# Editing a nanobody against a DUF3895 protein

The target is a DUF3895 domain-containing protein from Bacillaceae.

Target sequence: MGQISFEDLFAEQAKEKRESTPTPLYKEILALIESEISSALEICECLIESGQVSNERYSSNKPKAYPKICSLLDEMVQQGNVIFIADKNKKDRIYRLNKK

Starting nanobody, numbered sequentially rather than by an antibody scheme: QVQLQESGGGLVQAGGSLRLTCALSERRLIRLVLGWFRQPPGKEREFVASLSGYSGRTHYTDSVKGRFTISRDNAENTLYLQMNSLKTEDTAVYYCAAVRIFKYRGYNDFEYWGQGTQVTVSS

Modelled complex:
């Protein structure tokens, strides 16, 4: 039966964090897409250069922020704002603005 | 492949002003770091100023701080260098340059270059 558990509190906080994405990051990614920047890697590098995401990287020099940026882009695809085009060489996901 | 073309150079008296213009083929300046370099007579090409197309962050060499201003117009795909309080030592061929942000690591990393425009400052 239901009791307020520790896991329930974490799930509610995680849910609020997910649903509360008024982030400058989300809007900046959309603005970059609107400016016809289609490469998720290039989007990452712009955000690193501006200081909006960490310049932390894997040994391959790929930004550690890349999975998060792709997740946000895929969220925009699901919302109908963005279209996924390809995963270029399986190393760089390509998107464009969904123009109705 | 980014093509760049400078204009606005010429002869000016010391203390005068000039505005250099650089037209770029790349419509998305937001993805570039843009720069101005100059080559004084008999000297190596040297950095003058840079501007990130995305963040708008600027950098200037010490000798031009407070006198020169780098700027851009995204709608016109144009980079500018406003040069005020010109000195005879500012005499040089001025070059605009660009590099993709993800390749930029410093002044030696600029990839695309214009042909240059002559600026001559007379005393």
């Amino acid at each position: 039966m239901g009791q307020i558990s520790f896991e329930d509190l974490f799930a509610e906080q995680a849910k609020e964090k997910r649903e509360s994405t008024p982030t400058p990051l989300y809007k900046e990614i959309l603005a970059l897409i609107e400016s016809e920047i289609s490469s998720a890697l290039e989007i990452c590098e712009c955000l690193i250069e501006s200081g909006q995401v960490s310049n932390e990287r894997y040994s391959s020099n790929k930004p550690k922020a890349y999975p998060k940026i792709c997740s946000l882009l895929d969220e925009m695809v699901q919302q109908g704002n963005v279209i996924f085009i390809a995963d270029k060489n399986k190393k760089d996901r390509i998107y464009r603005l969904n123009k109705k | 492949q980014v093509q760049l073309q400078e204009s606005g150079g010429g002869l000016v008296q010391a203390g005068g002003s000039l505005r250099l213009t650089c037209a770029l083929s790349e419509r998305r300046l937001i993805r570039l770091v843009l720069g101005w370099f100059r080559q004084p007579p008999g000297k190596e090409r040297e950095f003058v100023a840079s501007l990130s197309g995305y963040s708008g962050r600027t950098h200037y060499t010490d000798s031009v701080k407070g006198r020169f201003t780098i700027s851009r117009d995204n709608a016109e795909n144009t980079l500018y260098l406003q040069m005020n309080s010109l000195k005879t030592e500012d005499t040089a061929v001025y070059y605009c340059a660009a590099v993709r942000i993800f390749k930029y690591r410093g002044y030696n990393d600029f990839e695309y270059w214009g042909q240059g425009t002559q600026v001559t400052v007379s005393s």

Every structure and binding outcome here comes from computation rather than experiment.

## Round 1

Problem. The starting nanobody is the first template, meaning the best design so far. Its Ser52 hydrogen-bonds to target Glu49, and its Phe102 rests against target Glu45. Is the S52A/F102D variant worth synthesizing for tighter binding?

Solution. Probably not; predicted binding looks unchanged, so the template stays. Ala52 touches target Glu49, while Asp102 meets the like-charged target Glu42. The edits may be harmless or may offset each other.

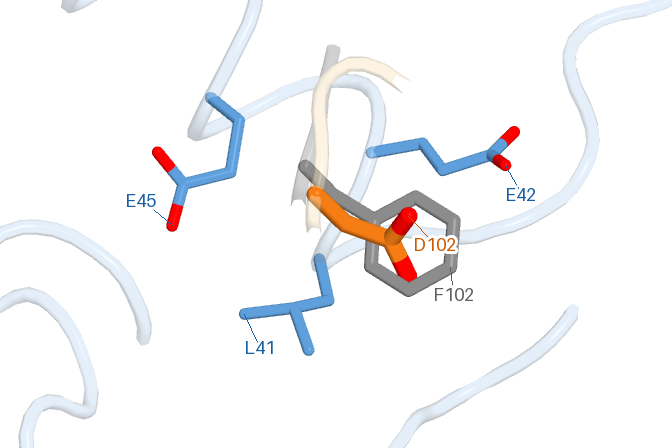
F102D, with the old side chain gray, the new one orange, and target Leu41, Glu42 and Glu45 blue. The close-ups each come from a single predicted structure, whose polar contacts are dashed; some don't hold up in repeat predictions, and the text doesn't count them.

## Round 2

Problem. Binder Arg31 touches target Ile37 and forms a salt bridge with Glu42. Binder Ser55 hydrogen-bonds to target Glu49 and touches target Ser50. With R31L and S55G, should we expect improvement?

Solution. No, expect no meaningful change. Leu31 contacts target Ile37 and Glu42, and Gly55 bonds to Glu49 through its backbone. The pose shifts and binder Arg28 takes over the salt bridge, possibly compensating.

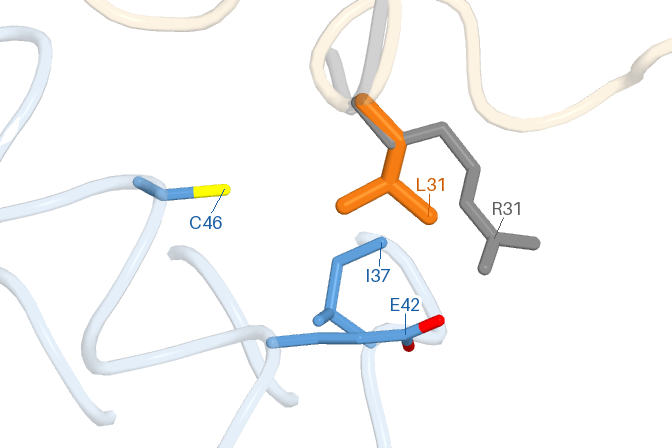
R31L beside target Ile37, Glu42 and Cys46.

## Round 3

Problem. Binder Tyr54 nestles against target Leu32, Cys46, Leu47 and Ser50, hydrogen-bonding to Glu28 and Gln52. Would Y54F compromise the binder's hold?

Solution. Unlikely; the modelled hold stays about the same. Phe54 loses both hydrogen bonds but keeps the packing, suggesting that the ring matters more than the hydroxyl.

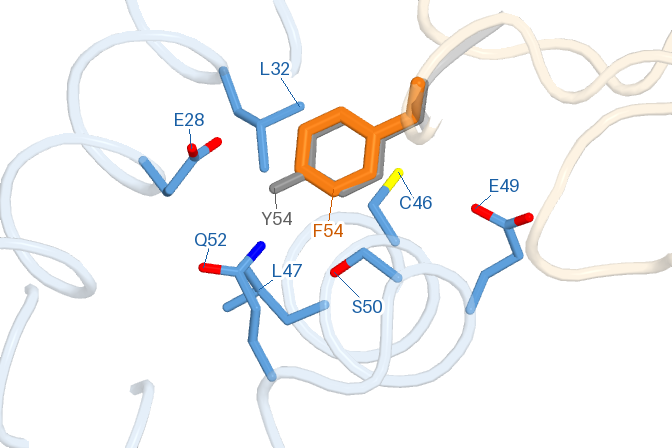
Y54F among target Glu28, Leu32, Cys46, Leu47, Ser50 and Gln52.

## Round 4

Problem. Binder Arg28 lies against target Glu36, and binder Ser52 bonds to target Glu49. Statement: R28P with S52T would impair recognition. True?

Solution. True, predicted recognition suffers. No reliable pose emerges, so contacts cannot explain why. Proline might distort the CDR1 loop, but neither edit is tested alone.

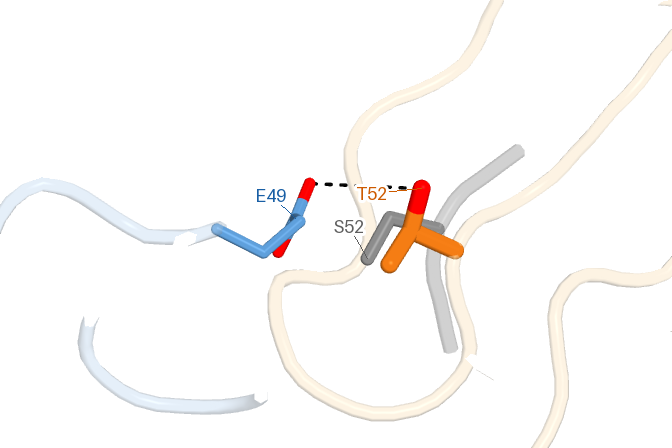
S52T near target Glu49.

## Round 5

Problem. Binder Arg100, in CDR3, forms a salt bridge with target Glu42. Is R100Y worth synthesizing for tighter binding?

Solution. Yes, likely; predicted binding improves, and this variant becomes the template. Tyr100 makes no lasting contact, binder Arg27 loses its salt bridge to target Glu36, and binder Ile30 loosens. These losses leave the gain unexplained.

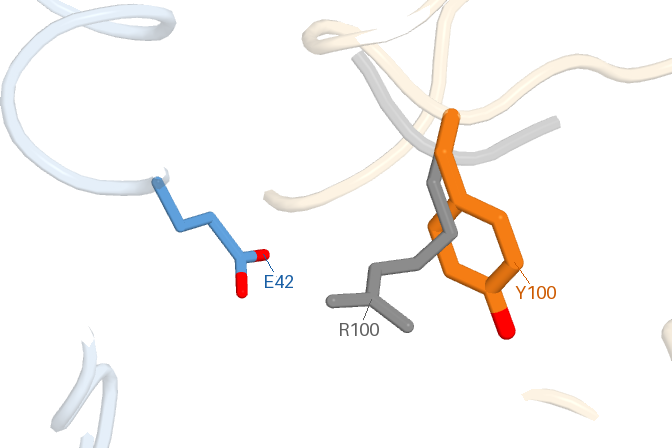
R100Y with target Glu42.

## Round 6

Problem. Binder Ile30 only grazes target Leu32, Ser35 and Ile37, while binder Phe102 touches target Glu45. Should we expect I30L with F102L to improve the binder?

Solution. No, expect a decline. Leu30 settles against target Ile37, and Leu102 moves to target Leu41. Both hydrophobic pairings look reasonable, so the cause is unclear.

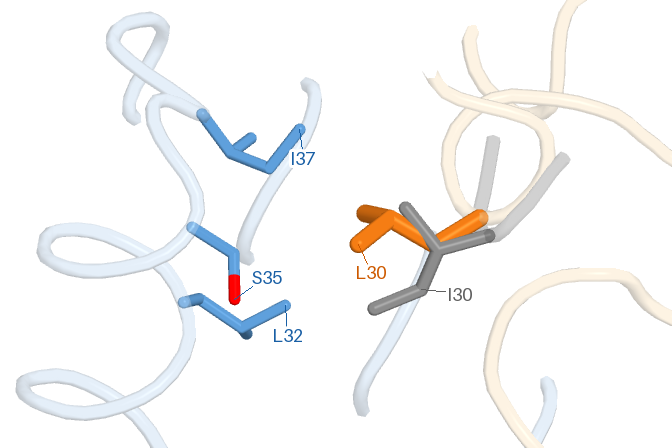
I30L beside target Leu32, Ser35 and Ile37.

## Round 7

Problem. The template's Phe102 still leans on target Glu45. Would F102H compromise the hold?

Solution. Yes, the predicted hold is far weaker. In a shifted pose, His102 touches target Leu41, Glu42 and Glu45. The new arrangement may fit poorly; polarity alone is a doubtful explanation, since the Round 1 variant tolerates aspartate here.

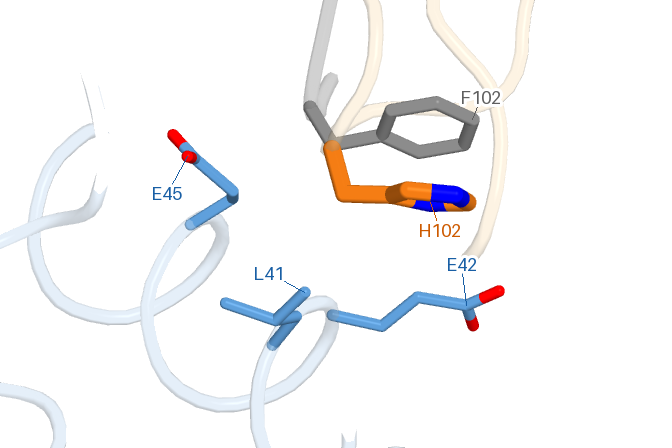
F102H beside target Leu41, Glu42 and Glu45.

## Round 8

Problem. Binder Ile30 skims target Leu32, Ser35 and Ile37, binder Tyr100 lacks a steady partner, and binder Phe102 touches target Glu45. Statement: I30L, Y100N and F102L together would impair recognition. True?

Solution. Not true; predicted recognition improves greatly, and all three edits enter the template. The pose shifts, and Asn100 hydrogen-bonds to target Glu42. Leu30 meets target Leu32 and Ile37, Leu102 meets target Leu41 and Glu42, and binder Arg27 regains its salt bridge.

Only Y100N separates this variant from Round 6, so asparagine makes the difference alongside these leucines. Its small amide probably engages the carboxylate while letting both loops settle.

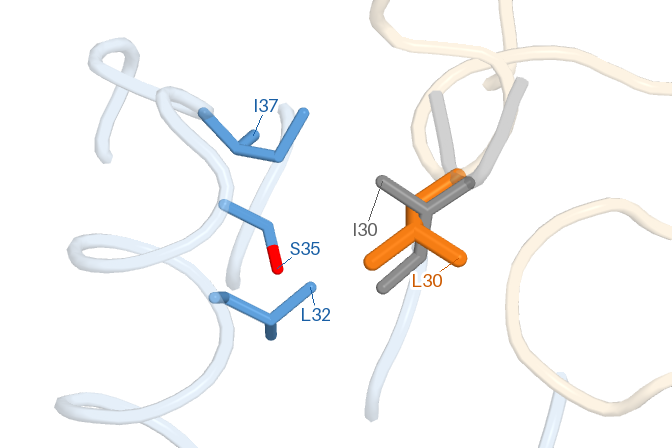
I30L with target Leu32, Ser35 and Ile37, the old binder overlaid on the new pose.

## Round 9

Problem. Binder Leu30 touches target Leu32 and Ile37, binder Ser52 bonds to target Glu49, and binder Leu102 touches target Leu41 and Glu42. Is L30I/S52A/L102W worth synthesizing?

Solution. No, it is predicted to bind far worse. The pose shifts: Ile30 keeps only target Ile37, Ala52 touches target Glu49, and Trp102 moves to target Glu45. Binder Asn100 loses its hydrogen bond. Bulky tryptophan may displace CDR3, though its effect is not isolated.

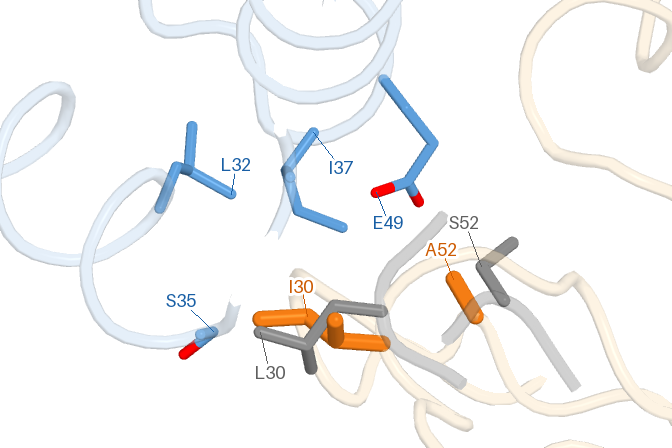
L30I and S52A with target Leu32, Ser35, Ile37 and Glu49.

## Round 10

Problem. Binder Arg31 lies along target Ile37 and Glu42, pairing with the latter's charge. Binder Tyr107 touches target Phe6. With R31P and Y107W, should we expect improvement?

Solution. No, expect a decline. Pro31 keeps the packing without the salt bridge, Trp107 finds no stable partner, and binder Ile101 loses target Glu42 and Cys46. Any of these losses could contribute.

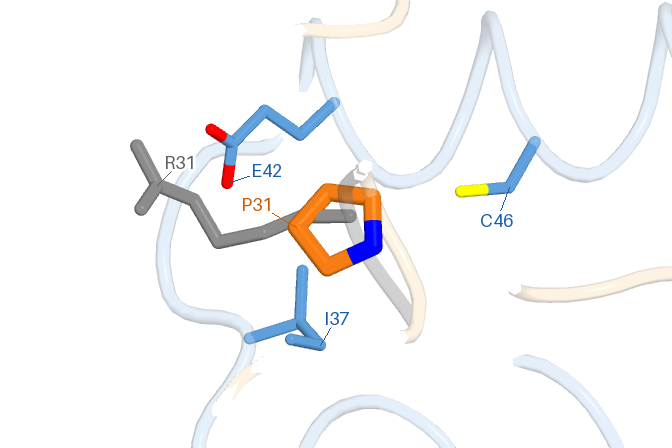
R31P beside target Ile37, Glu42 and Cys46.

## Round 11

Problem. Binder Ser50, in CDR2, touches target Phe6. Would S50V compromise the hold?

Solution. Yes, the computed hold weakens. Val50 contacts target Leu9 instead, and nearby binder residues reach target Phe10 and Gln13, while binder Ile101 loses target Glu42. Extra contacts near the target's N-terminus may not repay a disturbance at the main site.

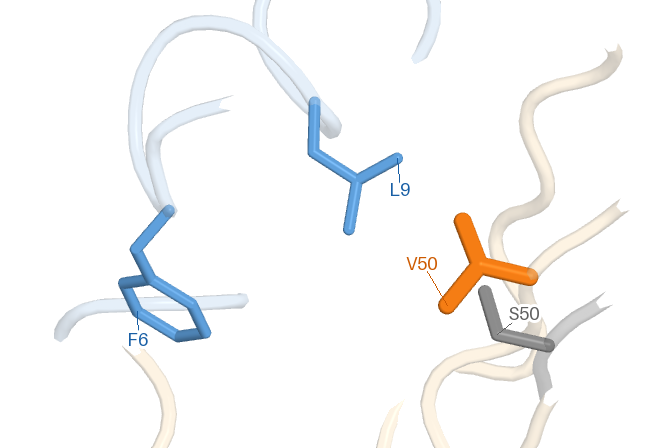
S50V near target Phe6 and Leu9.

## Round 12

Problem. Binder His59, in CDR2, rests on target Leu9. Statement: H59F would impair recognition. True?

Solution. Not true; predicted recognition stays steady, and the template is unchanged. The pose shifts and Phe59 has no persistent contact, suggesting that the Leu9 contact contributes little.

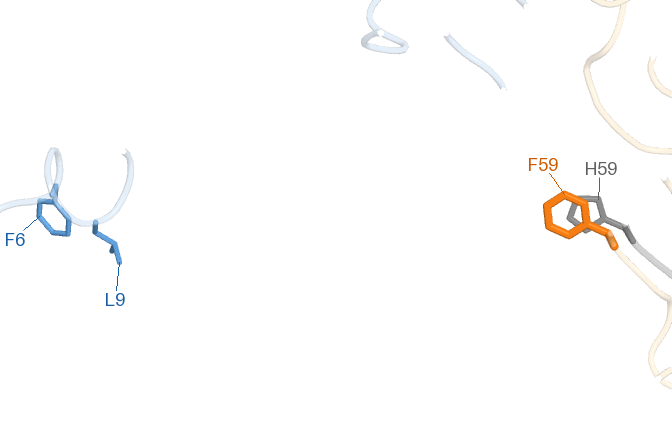
H59F with target Phe6 and Leu9.

## Round 13

Problem. Binder Ser50 and Tyr107 touch target Phe6, and binder His59 touches target Leu9. Is S50D/H59Y/Y107W worth synthesizing for tighter binding?

Solution. No, predicted binding is far worse. None of the new residues holds a target contact, although binder Leu102 gains target Glu45. Aspartate may be unwelcome near this acidic target, but the edits cannot be separated.

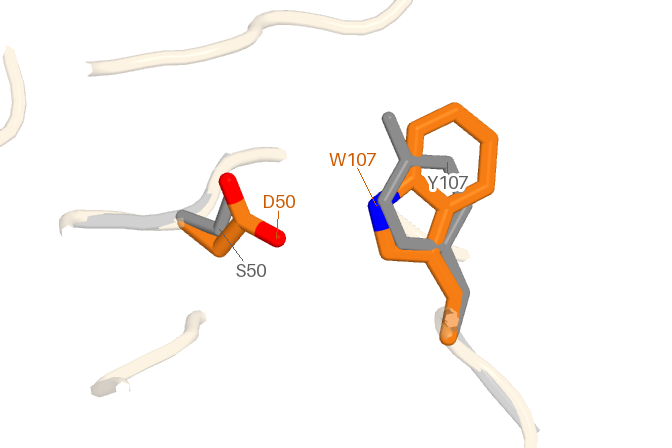
Y107W and S50D, with no target residue close enough to draw.

## Round 14

Problem. Binder Tyr107, in CDR3, sits against target Phe6. If we introduce Y107F, should the binder improve?

Solution. No, expect no meaningful change. Phe107 keeps no steady contact, so losing target Phe6 is probably not enough to explain the declines in variants carrying Trp107.

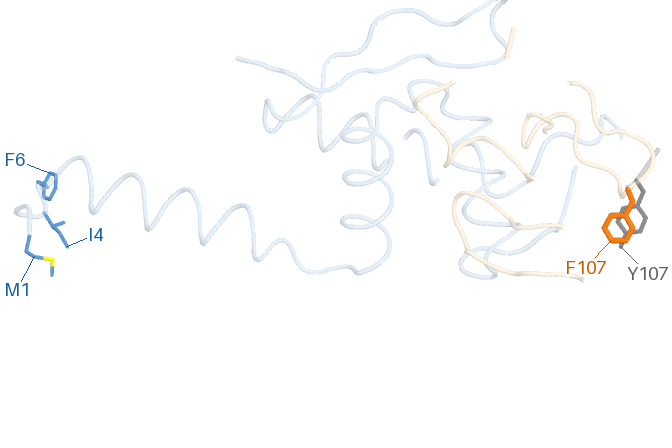
Y107F with target Met1, Ile4 and Phe6.

## Round 15

Problem. Binder Asn100 hydrogen-bonds to target Glu42, and binder Tyr107 touches target Phe6. Would N100R with Y107P compromise the hold?

Solution. Yes, a weaker hold is predicted. The pose shifts, and neither new residue engages the target steadily, despite arginine's complementary charge. The lost hydrogen bond or proline's constraint on CDR3 could be responsible.

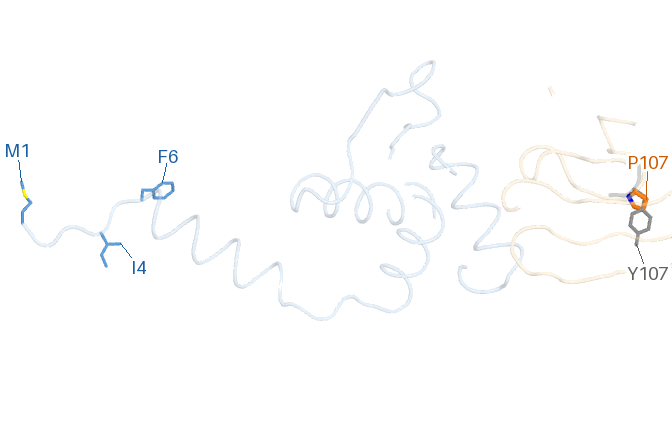
Y107P with target Met1, Ile4 and Phe6.

## Round 16

Problem. Binder Ser52 hydrogen-bonds to target Glu49, while binder Lys103 has no regular partner. Statement: S52A with K103R would impair recognition. True?

Solution. Not true; predicted recognition improves, and both edits join the template. Ala52 rests against target Glu49, and Arg103 remains unengaged. The serine's hydrogen bond seems dispensable, but the contacts do not reveal which edit helps.

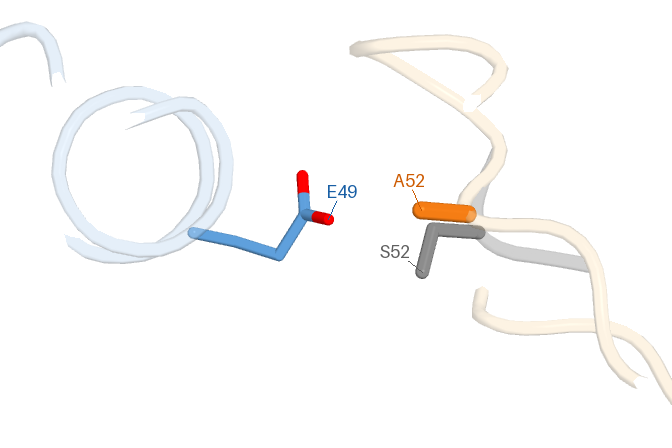
S52A beside target Glu49.

## What this target wants

The best design comes from Round 16. It carries I30L, S52A, R100N, F102L and K103R, and is predicted to bind far better than the starting nanobody, with a confidently modelled interface.

Final sequence: QVQLQESGGGLVQAGGSLRLTCALSERRLLRLVLGWFRQPPGKEREFVASLAGYSGRTHYTDSVKGRFTISRDNAENTLYLQMNSLKTEDTAVYYCAAVNILRYRGYNDFEYWGQGTQVTVSS

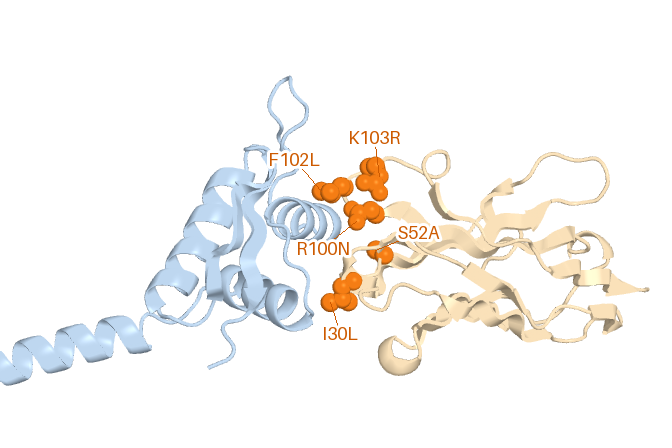
The final complex, with the target pale blue, the binder pale orange, and side chains that differ from the start as orange spheres.

The predictions favor polar partners for the target's glutamates: binder Arg27 for Glu36, binder Arg31 and Asn100 for Glu42, and binder Ser55 and Arg57 for Glu49. The small amide at position 100 has the clearest support.

They also favor covering the neighbouring hydrophobic surface. An aromatic ring at binder position 54 covers target Leu32, Cys46 and Leu47, and binder Ile101 also meets Cys46. Leucines at binder positions 30 and 102 are favored when Asn100 accompanies them, and Ala52 with Arg103 is favored as a pair.

Binder edits to avoid, according to the predictions, are F102H and S50V. Prolines at 28, 31 or 107, tryptophans at 102 or 107, and aspartate at 50 are suspect, though seen only in combinations. Contacts with the target's N-terminal stretch bring no evident predicted benefit.